# Side-chain swaps in a nanobody against a papain-family peptidase domain

Target, a peptidase C1A papain C-terminal domain-containing protein from Autobranchia: MHDCCAKTPIASNHIFQCVLDIGGLCSTGDYPRSTSVCKNSTCQAVATVNGGKQVPTGDETAMKAAVYTTPVFALVDASHPSFQLYRAGTYIEPRCSSSMLDHALQVVGYGSASGVDYWICKNSWGVNWGMQGYIYIARNKGNMCGIASFTLYHV

Starting nanobody (VHH): EVQLVESGGGLVQPGGSLRLSCAASGFTSRIPIMAWFRQAPGKEREFVAESMRNIEPSYGASVVGRFTMSRDDSKNTVYLQMNSLRAEDTAVYYCAALYLSPGGTIEVYWGQGTLVTVSS

The site examined spanned a helix bearing target F16, V19 and L20, strand residues including C26, T28, Q54, L75, D102, F150 and L152, and adjoining loops. Numbering is sequential along each chain and follows no antibody scheme. All structures and binding effects were computed by structure prediction; none was measured.

Each candidate was built on, and compared with, the parent sequence, meaning the best design up to that point. The first parent was the starting nanobody, which the model could not place reliably on the target.

## 1. Candidate E50L

This swap replaced an acidic CDR2 residue, which had no assignable contacts, with leucine. Per the model, E50L probably lowered affinity for the target. The complex remained too uncertain to show why, and the parent was kept.

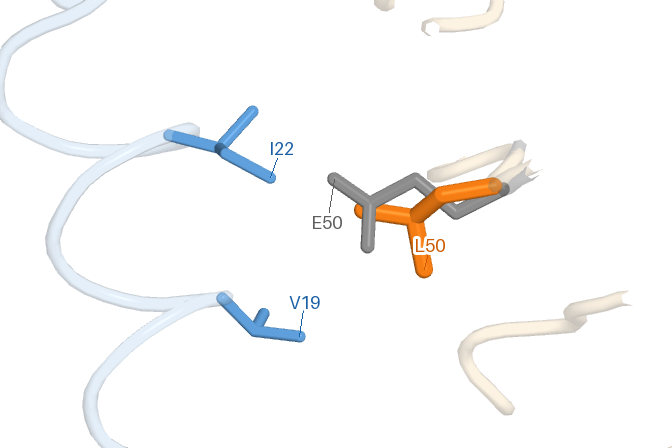
E50L near target V19 and I22, with the old binder overlaid on the new pose (old side chain gray, new one orange, target residues blue). Here and below, any dashes link polar atoms that lie close in one sampled model; a bond that most other predictions lack is treated as absent in the text.

## 2. Candidate R53I

R53 in CDR2, also without known partners, became a branched hydrophobic residue. The variant was predicted to bind less strongly than the parent. No reliable pose emerged to explain this, and arginine stayed.

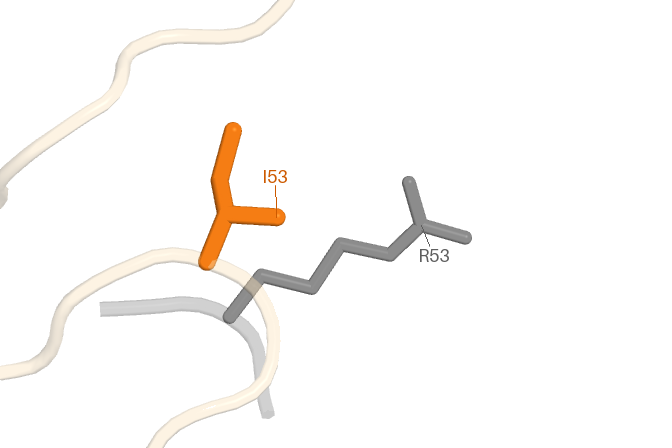
R53I, with the old binder overlaid on the new pose and no target residue close enough to draw.

## 3. Candidate A35L/Y109P

A35 in CDR1 was enlarged and Y109 in CDR3 became proline; neither had defined contacts. Predicted binding after A35L/Y109P was reduced. The nanobody still lacked a credible placement, so neither swap could be singled out, and both were dropped.

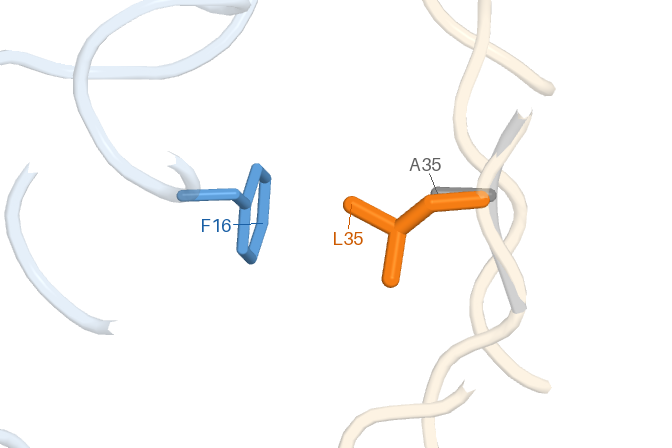
A35L beside target F16, with the old binder overlaid on the new pose.

## 4. Candidate E50L/Y59S

E50L was paired with loss of the aromatic ring at Y59, both at CDR2 positions with no established partners. In the model, this form performed worse against the target than the parent and was discarded. Its pose was again unresolved, and Y59S had evidently not rescued E50L.

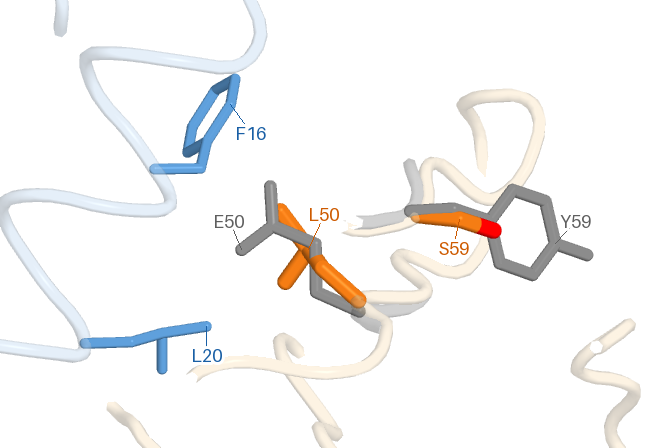
E50L/Y59S with target F16 and L20, the old binder overlaid on the new pose.

## 5. Candidate I106P/V108F

Two aliphatic CDR3 residues, their contacts still undefined, became proline and phenylalanine. Per the model, I106P/V108F probably lowered affinity. With no dependable complex to interpret, the cause stayed open and the parent stood.

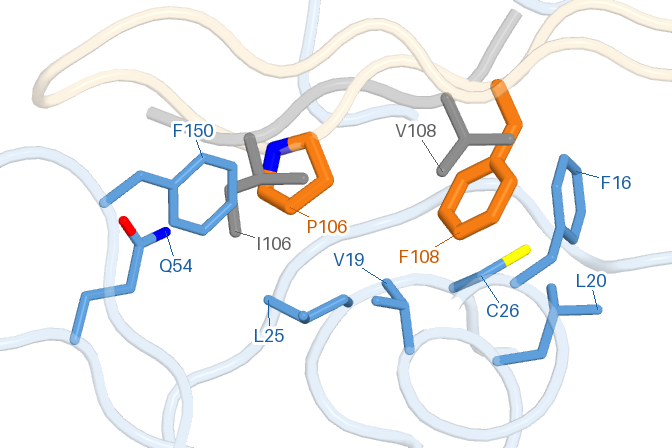
I106P/V108F among target F16, V19, L20, L25, C26, Q54 and F150.

## 6. Candidate S58G/Y109H

S58 in CDR2 lost its side chain and Y109 in CDR3 became histidine, in a parent that still had no defined interface. The variant was predicted to bind more strongly and became the parent sequence.

A pose could now be read. G58 only grazed target N13 and H109 had no persistent partner, so direct contacts did not explain the gain, nor could this candidate apportion it between the swaps.

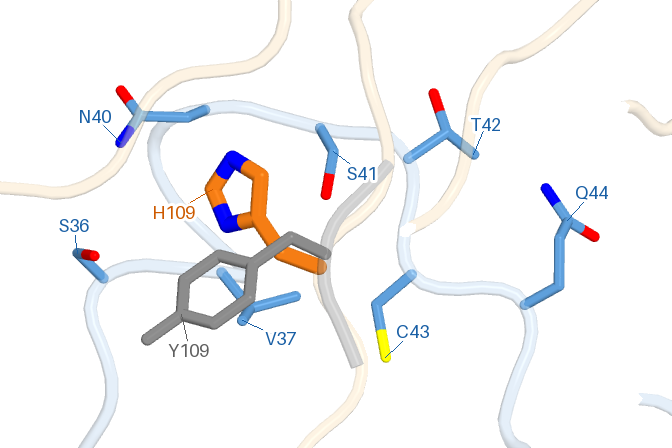
Y109H near target S36, V37 and N40 to Q44.

## 7. Candidate R30L/E56Q

R30 in CDR1 lay against target M100, while E56 in CDR2 brushed target N13. Modelled binding after R30L/E56Q was reduced, and the pair was not kept.

L30 still met M100, but Q56 had no stable contact. The pose shifted, with binder F47 reaching target N13 and binder E50 leaving target H14. Either lost charge might have contributed.

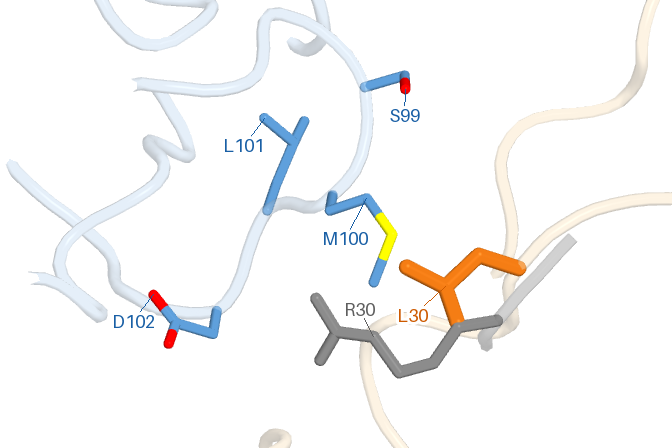
R30L beside target S99, M100, L101 and D102.

## 8. Candidate I106L

I106 in CDR3 nestled among target L25, Q54, F150 and L152, and its backbone hydrogen-bonded to Q54. The I106L form performed far worse than the parent in the prediction and was rejected.

The model could no longer place the nanobody with confidence. Because leucine is an isomer of isoleucine, this largely hydrophobic patch appeared to select for shape as well as hydrophobicity.

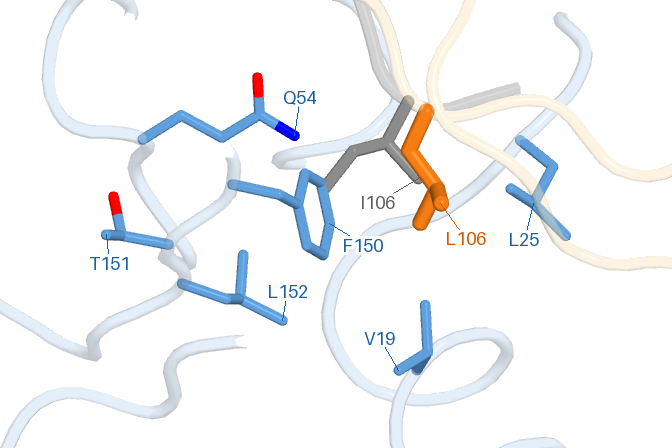
I106L with target V19, L25, Q54, F150, T151 and L152.

## 9. Candidate S29T/P32Y

In CDR1, S29 had no lasting target contact and P32 rested on target L75. Per the model, S29T/P32Y probably boosted affinity, and both swaps were carried forward.

T29 remained unengaged, whereas Y32 contacted target L75, L101 and F150 and hydrogen-bonded to the target S99 backbone. Binder I55 and Y94 gained packing on target D102 and P32, respectively, although binder G104 lost its backbone bond to target T57. A ring able to cover nonpolar residues while offering a polar tip plausibly suited this surface, but the two swaps were not separated here.

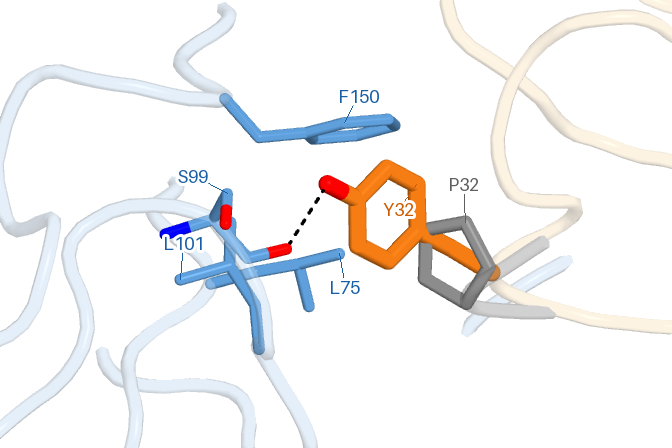
P32Y with target L75, S99, L101 and F150.

## 10. Candidate H109Y

In the current parent, H109 in CDR3 packed against and hydrogen-bonded to target T28. With tyrosine restored, the variant was predicted to bind less strongly, so histidine was retained.

The pose moved, and Y109 merely skimmed target Q44. The compact imidazole probably fitted beside T28 in a way the longer phenol could not.

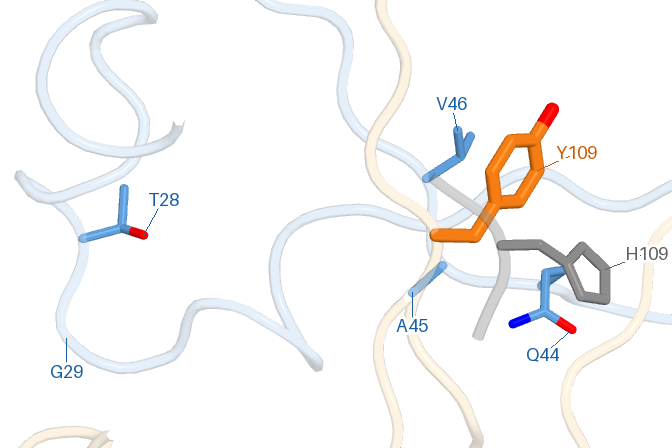
H109Y near target T28, G29, Q44, A45 and V46.

## 11. Candidate L98G

L98 in CDR3 contacted target F16, V19 and F150. Computed binding after L98G was sharply reduced, and the parent was kept.

No trustworthy pose survived. Removing the side chain likely left a cavity in the hydrophobic cluster and may also have loosened the CDR3 backbone.

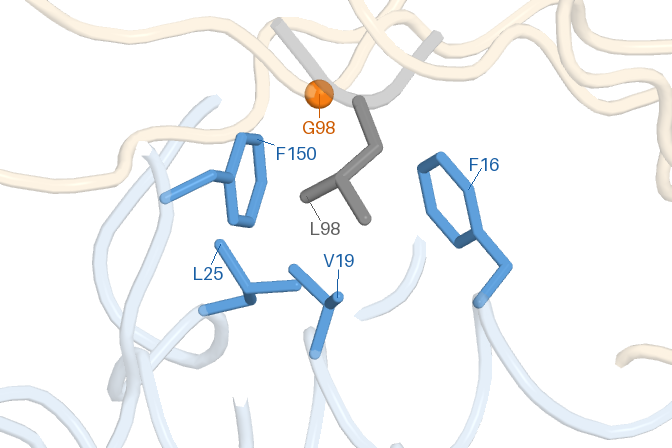
L98G with target F16, V19, L25 and F150.

## 12. Candidate I55H

I55 in CDR2 leaned on target D102. Against the target, the I55H form was predicted to perform better, and it became the parent sequence.

H55 hydrogen-bonded to the D102 backbone, and neighbouring binder N54 gained a hydrogen bond to the same residue. Binder Y32 added packing on target S99, and G104 recovered its backbone bond to target T57. A polar ring presumably suited the surroundings of an aspartate better than a hydrocarbon did.

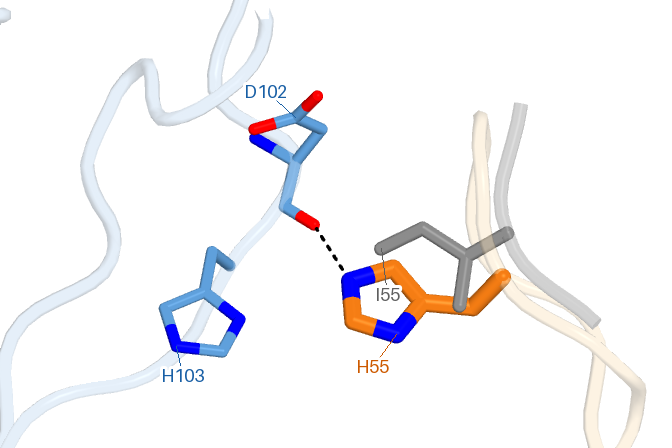
I55H beside target D102 and H103.

## 13. Candidate H109Y

This swap was repeated in the H55 background, where H109 still packed on and hydrogen-bonded to target T28. Per the model, H109Y probably lowered affinity by a large margin, and it was not adopted.

Y109 settled on target V46 as the pose shifted. Binder E44, F47 and V108 picked up target T28, N13 and L20, respectively, but Y32 lost its packing on target S99, G104 its bond to T57, and I106 its contact with L25. Both reversions suggested that H109 helped to hold the nanobody's orientation.

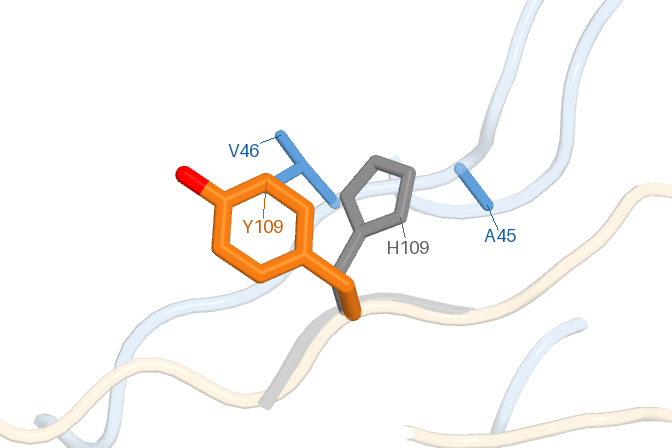
H109Y near target A45 and V46, with the old binder overlaid on the new pose.

## 14. Candidate I106V

I106, still contacting target L25, Q54, F150 and L152, was shortened by one carbon. The variant was predicted to bind far less strongly than the parent and was set aside.

V106 kept the backbone bond to Q54 and all the packing except that on L152. Taken with I106L, this implied that the site needed both the branching and the reach of isoleucine, although one lost contact may not explain so large a drop.

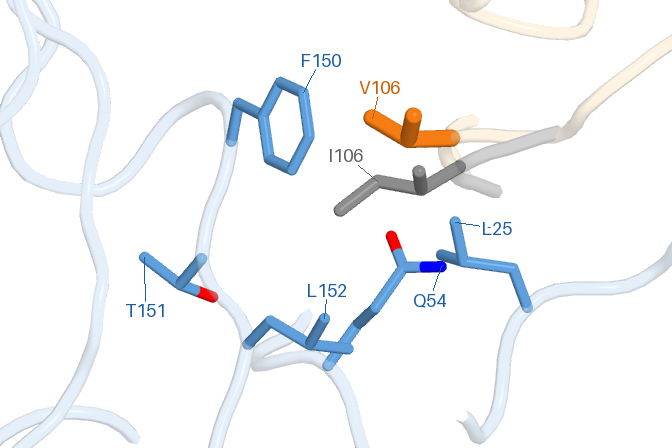
I106V with target L25, Q54, F150, T151 and L152.

## 15. Candidate Y32P

Y32 in CDR1 covered target L75, S99, L101 and F150 and hydrogen-bonded to the S99 backbone. Predicted binding after reversion to proline was reduced, so tyrosine stayed.

Proline touched only L75 and F150. Binder H55 traded its backbone partner, target D102, for target A104, and binder E50 left target N13; new contacts from binder V108 to target L20 and T28 did not compensate. With T29 held constant, this supported a contribution from the tyrosine itself, probably through its reach and hydroxyl.

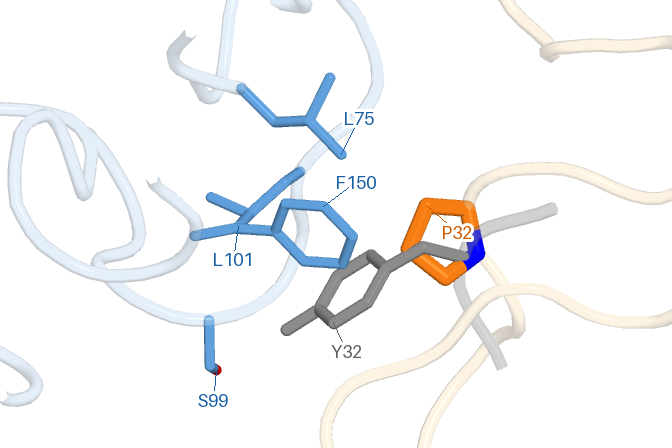
Y32P with target L75, S99, L101 and F150.

## 16. Candidate G104N

G104 in CDR3 made backbone hydrogen bonds to target Q54 and T57. In the model, the G104N form performed worse than the parent and was dropped.

N104 kept the Q54 bond but only packed against T57. The pose shifted: binder V108 gained target L20, while binder Y32, Y94 and I106 lost packing on target S99, P32 and L25, respectively. A side chain here may have hindered the loop's close approach.

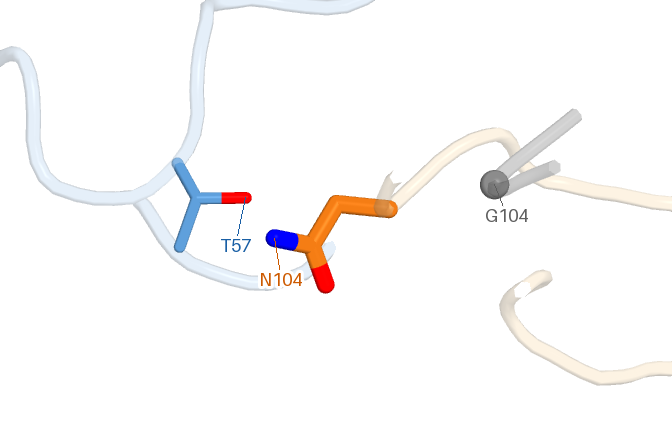
G104N beside target T57.

## 17. Candidate A97S/G104S

Two small CDR3 residues became serine: A97, which lightly touched target F16, and G104, whose backbone bonded to target Q54 and T57. Per the model, A97S/G104S probably lowered affinity greatly, and the parent was retained.

S97 still only grazed F16. S104 kept the Q54 bond and reached T57 through its side chain instead of its backbone. As with G104N, binder V108 gained target L20 and I106 lost L25; binder N54 also lost its bond to target D102, and E107 its packing on C26. This fitted a preference for glycine at 104, though A97S may have shared responsibility.

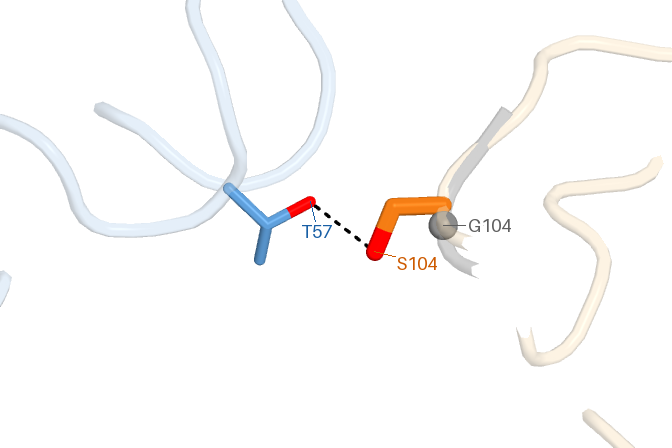
G104S beside target T57.

## Final design and what the predictions favor

The best design was candidate 12, carrying S29T/P32Y/I55H/S58G/Y109H. It had a confidently modelled interface and was predicted to bind far better than the starting nanobody.

Final sequence: EVQLVESGGGLVQPGGSLRLSCAASGFTTRIYIMAWFRQAPGKEREFVAESMRNHEPGYGASVVGRFTMSRDDSKNTVYLQMNSLRAEDTAVYYCAALYLSPGGTIEVHWGQGTLVTVSS

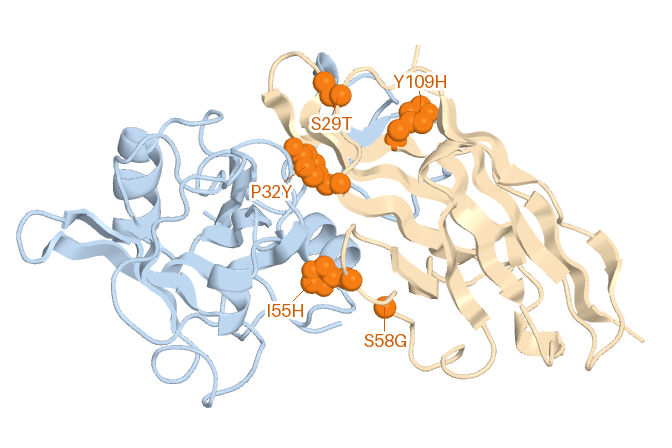
The final complex, with the target pale blue, the binder pale orange and side chains that differ from the start shown as orange spheres.

The predictions favored a well-filled hydrophobic centre. Target F16 was surrounded by binder I33, A35, F37, A96, L98 and V108, and target F150 by binder Y32, L98, L100 and I106. Position 98 needed its nonpolar bulk, and position 106 specifically favored isoleucine.

Around this centre, the model favored well-placed hydrogen bonds: binder Y32 to the target S99 backbone, N54 and H55 to target D102, and H109 to target T28. Binder E50 bonded to the backbone of target H14, I15 and F16, which leucine's side chain could not do. The CDR3 backbone also contributed, with G104 and I106 bonding to target Q54, and V108 and adjacent framework W110 pairing with the target's C26–T28 strand.

The predictions argued against emptying position 98, reshaping 106, adding a side chain at 104, or returning to proline at 32 or tyrosine at 109. The separate value of T29 and G58 remained untested.